Client: The target is a carboxymuconolactone decarboxylase family protein from Actinomycetes: MYRQRLDLAAVSPRAFELIAELELVLQQEGWADARLKGLVRIRVSQLNACGYHLDVHTRAALEGGETQERLNQLAGWRDSPLYSDAERAALAFAESLTQLSGFDVPDDSFGEAERLLGPYNLGNLILIVALGNARDRMYLATRAAPGSVTASERRR
The starting antibody Fv, numbered sequentially along VH and along VL, is: VH: EVQLVESGGGLVQPGGSLRLSCAASGFRVKLYVMHWVRQAPGKGLEWVASIRLYKNKTSYADSVKGRFTISADTSKNTAYLQMNSLRAEDTAVYYCAREGLIEPDFPGPIAYWGQGTLVTVSS VL: DIQMTQSPSSLSASVGDRVTITCRASQSTDSDVAWYQQKPGKAPKLLIYSDDTLQSGVPSRFSGSRSGTDFTLTISSLQPEDFATYYCQQEYNGIYTFGQGTKVEIK

Modelled complex:
């Protein structure tokens, strides 16, 4: 049975809450493109294979007006016509910043994101991706159970 | 340090009105779900209302719906409970409380509580 | 709305006893239950959330469990400071419901 092996909220309650608060700030303030931000969060969790956040972010995106068709094609976004130039630049950048095995964030992905998003939105994107990776690692390391979120848990 | 300080309780006649305040420190009320929970003398806990300010969402117990209004003022970092058309059964200690933040998109437990303010509704 | 029915309404126990308090929801939901402790003249204190997760600073003698619509708070070895009233609580569809409470008295 898959079971949580450490409760970070109990062990480090202040730090855990501050990380959750930062995620809320990045969702609610700054860059207004909630649809693009949602796609990026899902893509990061796809790359990290984080089942918990794949479930959470996918449900949130659909409730916010995202379509199942766009979500179905997201892992293959490069070969899909369903995403805007800004969304494609953000996704390419998010992948580069998540998959750092090449020891760099390439000038091409950074430059294209900066050109299409501008420096303010790119700064937001960097924080969104960095935090998405951090939270995925927290939940993977502690084996937070992947699963359905009830409708009542999402009415917040 | 998270602190919640209630004020505004007192004696009021049936049919009257009263406004409770909850001054918060150590966190921003705009980011957290705030609650009012009451306890009649010698009785159990009864949830009254909640507000999630950044989503403009409020919820009320059936027993107070239409009579009570929860609100918050971000500039004062304060939550409020406006109580109208008060009845004897509204007599209670009123607690302000803040939800814990575990997962941003999910409700948390009611983790932080004030010490309460007494409201007495009596002729 | 979901109603939460606690049993027993009160109990007396000796230091060192195992104490079990049960809360039953009127309907089956996937929503989690939280448990609170309240001492006379004090605000409630969160003990357990998400059915079985201890709040920071809560002693390990407290535990929670779930079986269907039945939720259980257990104190494995009652201590003198555990004299209090205990409440369960559930949220469903934005509505929060407390059980009636269980008063635990130390002999």
């Amino acid at each position: 049975m898959y079971r949580q092996r450490l409760d970070l909220a109990a062990v480090s309650p202040r730090a855990f809450e501050l990380i959750a608060e930062l995620e809320l700030v990045l969702q609610q303030e700054g860059w207004a493109d909630a649809r693009l931000k949602g796609l990026v969060r899902i893509r990061v969790s796809q790359l990290n294979a984080c089942g918990y956040h794949l479930d959470v972010h996918t449900r949130a995106a659909l409730e916010g007006g995202e379509t199942q068709e766009r979500l179905n094609q997201l892992a293959g976004w490069r070969d899909s016509p369903l995403y805007s130039d800004a969304e494609r630049a953000a996704l390419a950048f998010a992948e580069s910043l998540t998959q750092l095995s090449g020891f760099d964030v390439p000038d091409d992905s950074f430059g294209e994101a900066e050109r299409l998003l501008g420096p303010y939105n790119l700064g937001n994107l960097i924080l969104i991706v960095a935090l998405g990776n951090a939270r995925d690692r927290m939940y993977l390391a502690t084996r937070a159970a992947p699963g359905s979120v009830t409708a009542s848990e999402r009415r917040r | 340090e998270v602190q919640l300080v209630e004020s505004g309780g007192g004696l009021v006649q049936p049919g009257g009105s009263l406004r409770l305040s909850c001054a918060a420190s150590g966190f921003r009320v705009k980011l957290y779900v705030m609650h009012w929970v009451r306890q009649a003398p010698g009785k159990g806990l009864e949830w009254v209302a909640s507000i999630r300010l950044y989503k403009n969402k409020t919820s009320y117990a059936d027993s107070v719906k239409g009579r009570f209004t929860i609100s918050a003022d971000t500039s004062k970092n304060t939550a409020y409970l406006q109580m109208n058309s008060l009845r004897a059964e509204d007599t209670a200690v009123y607690y302000c409380a803040r939800e814990g933040l575990i997962e941003p998109d999910f409700p948390g437990p009611i983790a932080y509580w004030g010490q309460g303010t007494l409201v007495t509704v009596s002729s | 709305d979901i109603q939460m029915t606690q049993s027993p309404s009160s109990l007396s126990a000796s230091v060192g006893d195992r104490v079990t308090i049960t809360c039953r929801a009127s309907q089956s939901t996937d929503s989690d239950v939280a448990w609170y402790q309240q001492k006379p003249g004090k605000a409630p204190k969160l003990l357990i959330y998400s059915d079985d997760t201890l709040q920071s600073g809560v002693p390990s003698r407290f535990s929670g469990s779930r079986s269907g619509t039945d939720f259980t708070l257990t104190i494995s070895s009652l201590q003198p400071e555990d004299f209090a009233t205990y409440y369960c609580q559930q949220e469903y569809n934005g509505i929060y419901t407390f059980g009636q409470g269980t008063k635990v008295e130390i002999k």

Consultant: Every structure and binding outcome here is a computed prediction, not a measurement.

Client: In the first trial, how does a binder carrying VH V33→E and VL D32→Q fare against the starting design?

Consultant: It is predicted to bind better, and becomes the current lead. Neither position has a steady target contact before or after, but the pose shifts: VH L31 meets target Q28, VH Y32 meets target L24, and VH K57 forms a salt bridge with target E153. The benefit seems indirect, and neither edit can take the credit alone.

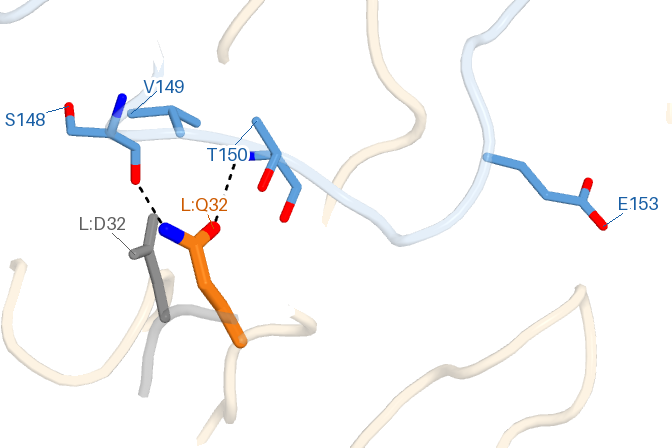
VL D32→Q with target S148, V149, T150 and E153, showing the old side chain gray, the new one orange and target residues blue. Only one of the repeated predictions is pictured each time, with dashes for its possible hydrogen bonds; the description keeps to bonds found in a majority of the models.

Client: Should VH G108→D bind worse than the current lead?

Consultant: Yes, the prediction is worse. The glycine only grazes target R155, and the aspartate finds no lasting partner despite that nearby positive charge. The CDR-H3 loop may need glycine's small size or backbone freedom here.

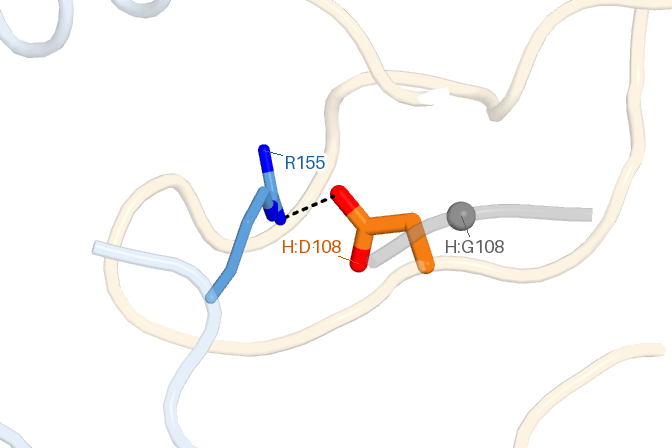
VH G108→D with target R155.

Client: What affinity change is expected from VH D105→G with VL Q32→E?

Consultant: None to speak of is predicted, so the lead stays. Glycine gives up aspartate's packing against target V56, while its backbone hydrogen-bonds to target Q27 and R155. VL position 32, previously unengaged, gains a hydrogen bond to target T150 and a salt bridge to target R154. Gains and losses may cancel in the shifted pose.

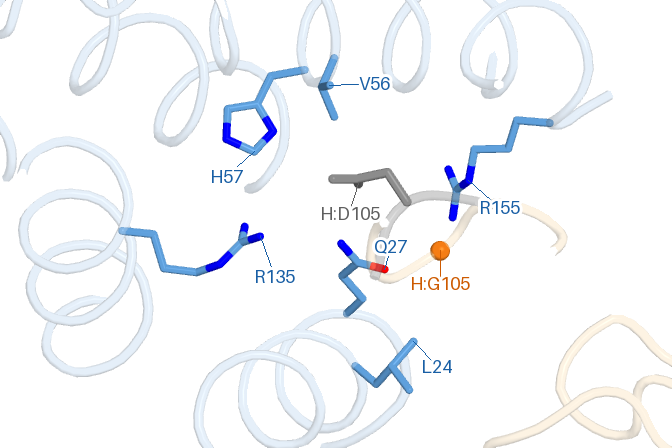
VH D105→G with target Q27, V56, H57 and R155.

Client: Does VH P109→Y bind more tightly than the current lead?

Consultant: No, it is modelled as binding far less tightly. Neither side chain holds a target contact, yet VH L31 loses target Q28 and VH Y32 loses target L24. Proline restricts the backbone, so it may support the loop's shape.

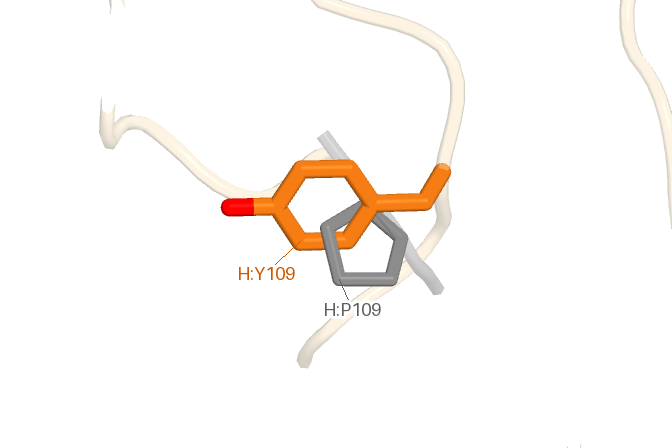
VH P109→Y, with no target residue near enough to draw.

Client: Would VH L31→V with VH I102→V disrupt binding?

Consultant: Yes, predicted binding weakens. VH position 31 moves its packing from target Q28 to L24, with a backbone hydrogen bond to Q28. VH position 102 brushes target Y139 instead of F16. Shorter side chains may fit less snugly, but the contacts single out neither edit.

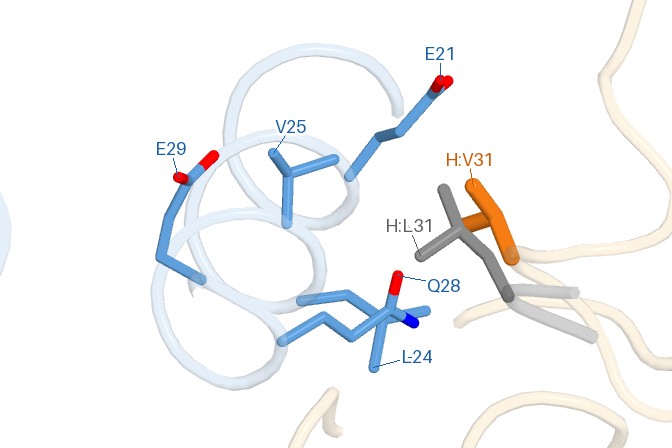
VH L31→V with target L24, V25 and Q28.

Client: Does VH Y32→N help or hurt?

Consultant: It hurts predicted binding badly. Tyrosine hydrogen-bonds to target E21 and rests against target L24. Asparagine keeps neither contact, and the pose moves. It can form hydrogen bonds too, but probably lacks the reach and broad ring that suit this helical surface.

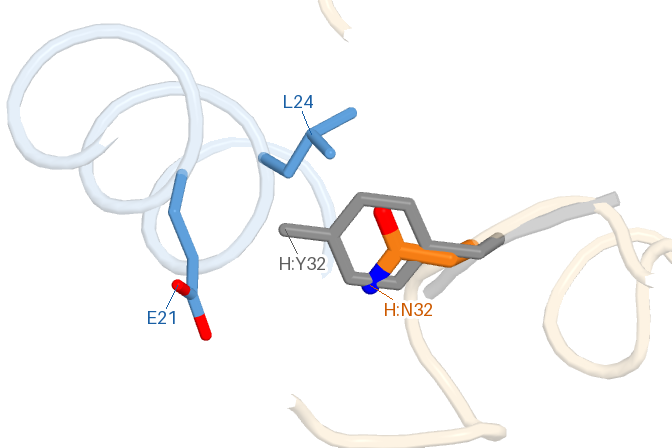
VH Y32→N with target E21 and L24.

Client: Were the binder to carry VH R98→H and VH F106→Y, how would it fare?

Consultant: Far worse than the current lead, by prediction. In the lead, VH R98 forms a salt bridge with target E17, while VH F106 lies against target T150 and R154. Histidine is shorter and mostly uncharged, and tyrosine adds a hydroxyl, so either could interfere. The variant cannot be placed reliably on the target, however, leaving its contacts unknown.

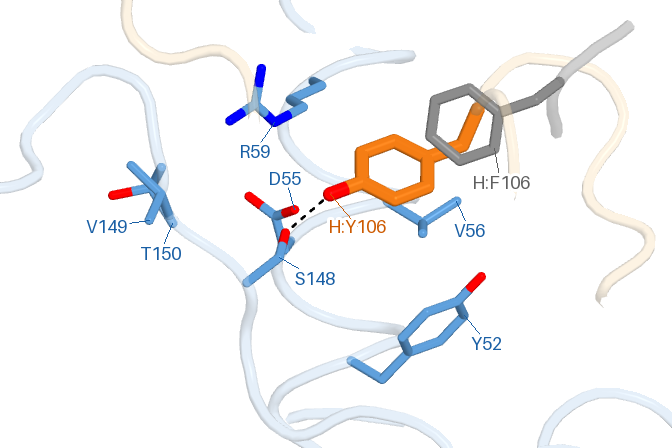
VH F106→Y with target Y52, V56, R59 and T150.

Client: For deciding what to keep, should VH G108→E with VL Y92→N bind worse?

Consultant: Yes, it is expected to bind far worse. Glycine's faint contact with target R155 goes, glutamate finds no steady partner, and the pose shifts. VL position 92 has no stable target contact either way. Another acid replacing this glycine may disturb the loop, though the VL edit could also contribute.

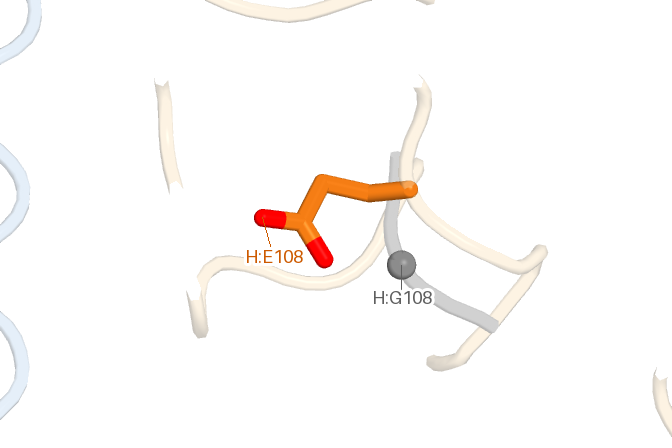
VH G108→E, with no target residue in drawing range.

Client: What is the expected affinity change for VL T29→I?

Consultant: Essentially none is computed, and the lead is unchanged. Neither residue engages the target. The salt bridge from VH K57 to target E153 disappears, suggesting that it matters little.

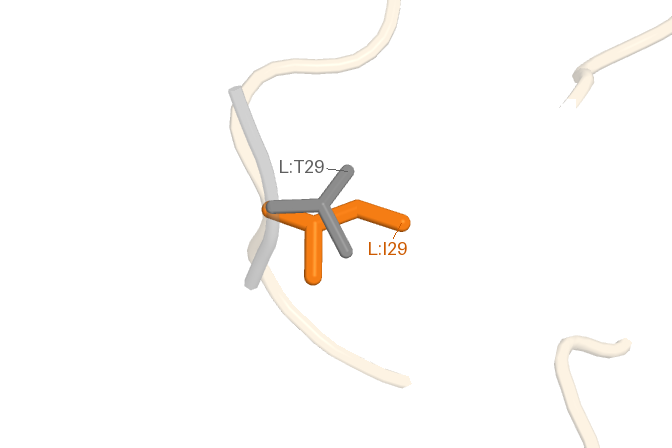
VL T29→I, with no target residue close enough to show.

Client: Does VH D105→F bind more tightly than the current lead?

Consultant: Yes, far more tightly in the prediction, and it becomes the current lead. Aspartate hydrogen-bonds to target Q27 and touches V56, whereas phenylalanine nestles among target E23, Q27, R41, V56 and H57. Its backbone hydrogen bond moves from target R155 to R156, and VH E33 gains a salt bridge with target R154. Even polar residues offer carbon surfaces for packing, and the ring probably fills the space between them better.

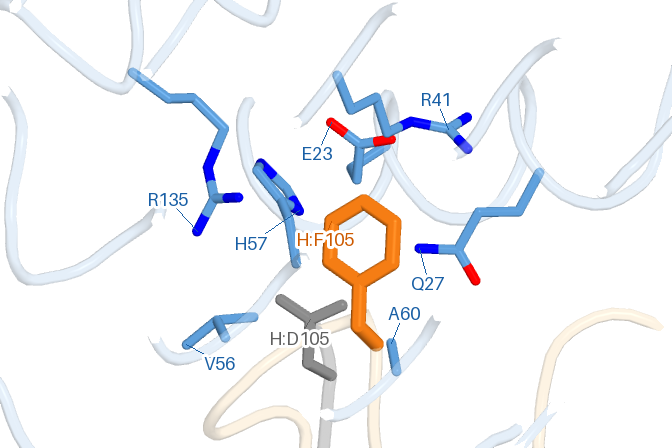
VH D105→F with target E23, Q27, R41, V56 and H57.

Client: Would VL S50→N disrupt binding?

Consultant: No, modelled binding looks undisturbed, and the lead keeps serine. A hydrogen bond to the backbone of target T150 gives way to packing against the same residue, apparently an even trade between small polar side chains.

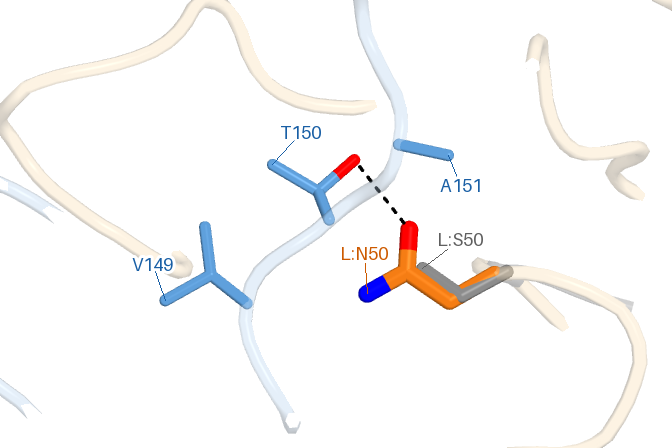
VL S50→N with target V149, T150 and A151.

Client: Does VH F105→L help or hurt?

Consultant: It hurts, with a large predicted loss. Leucine keeps target Q27 and the backbone bond to R156, and picks up A60, but loses target E23, R41, V56 and H57. Hydrophobicity alone seems insufficient without the ring's reach and flat face.

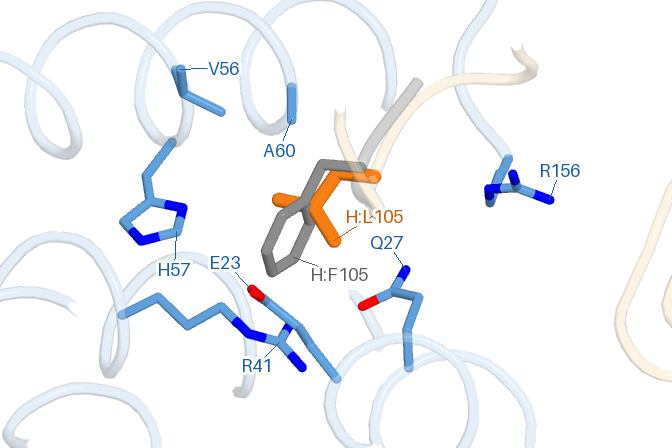
VH F105→L with target Q27, V56, H57 and A60.

Client: How would a binder with VH L101→F and VL S50→E fare?

Consultant: It is expected to fare far worse than the current lead. Leucine sits against target A20, E21 and L24, while phenylalanine merely skims target Y52. VL position 50 trades its bond to target T150 for a backbone bond to S148. The pose shifts, and VH Y32 loses its bond to target E21. The ring may be too bulky for that helix face, but the two edits' effects cannot be separated.

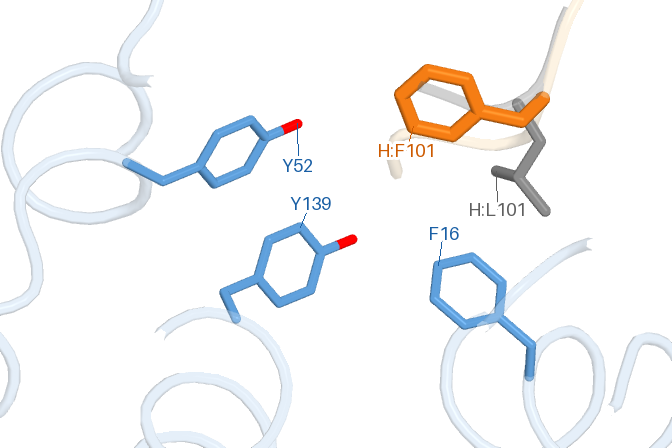
VH L101→F, with the old binder laid onto the new pose, beside target F16, Y52 and Y139.

Client: Should VH P104→T bind worse than the current lead?

Consultant: Yes, predicted binding is far worse. Threonine retains packing with target A20, E23 and L24 and adds a hydrogen bond to Q27, but loses proline's contacts with target R135 and R156. The pose moves, breaking the salt bridge from VH E33 to target R154. Proline's rigidity probably counts for more than the added bond.

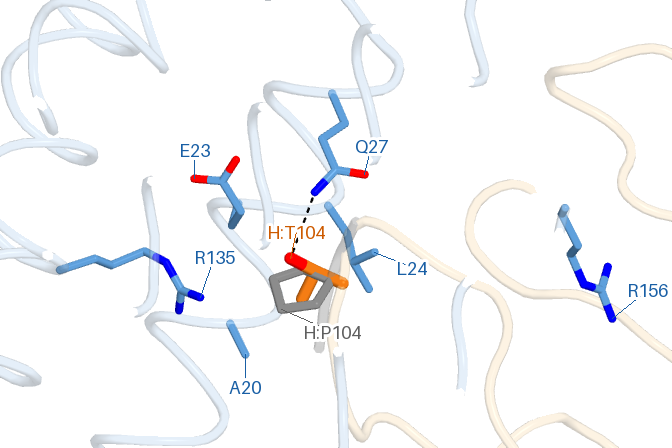
VH P104→T with target A20, E23, L24, Q27, R135 and R156.

Client: What affinity change is expected for VH F105→E?

Consultant: A decrease is predicted. Glutamate hydrogen-bonds to target Q27 and H57 and lies against V56, H57 and A60, but loses the ring's contact with target R41 and brings a negative charge near target E23. Repulsion and lost ring packing may outweigh the new bonds.

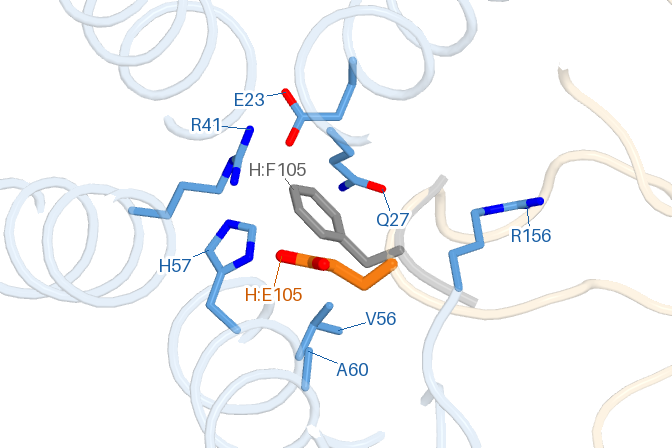
VH F105→E with target E23, Q27, R41, V56 and H57.

Client: Which design is best overall?

Consultant: The one carrying VH V33→E, VH D105→F and VL D32→Q, predicted to bind far better than the start, with a confidently modelled interface: VH: EVQLVESGGGLVQPGGSLRLSCAASGFRVKLYEMHWVRQAPGKGLEWVASIRLYKNKTSYADSVKGRFTISADTSKNTAYLQMNSLRAEDTAVYYCAREGLIEPFFPGPIAYWGQGTLVTVSS VL: DIQMTQSPSSLSASVGDRVTITCRASQSTDSQVAWYQQKPGKAPKLLIYSDDTLQSGVPSRFSGSRSGTDFTLTISSLQPEDFATYYCQQEYNGIYTFGQGTKVEIK

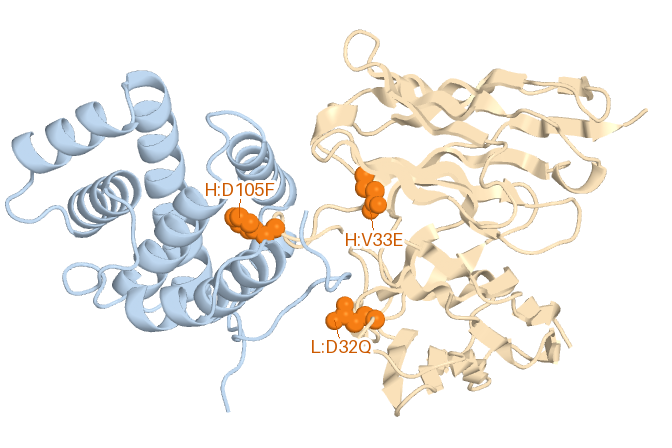
The final complex, with the target pale blue, the binder pale orange and side chains that differ from the start as orange spheres.

Client: What does this target want from a binder?

Consultant: The predictions favor a CDR-H3 that fits both the target's helices and its C-terminal tail. The clearest preferences are phenylalanine at VH 105, among target E23, Q27, R41, V56 and H57, and rigid proline at VH 104. In CDR-H1, they favor tyrosine at VH 32, spanning target E21 and L24.

The modelled interface also uses aliphatic VH L101 against a helix, aromatic VH F106 and VH P107 along the tail, and acidic VH E33, VH E99 and VL E91 to pair with the tail's arginines, though no single edit isolates their value.

VL 29 and VL 50 each tolerate the substitution tried alone. The predictions disfavor leucine or an acid at VH 105, an acid replacing VH G108, and tyrosine replacing VH P109, as well as the paired edits at VH 31 and 102 and at VH 98 and 106. A loop residue with little target contact is not necessarily free to change.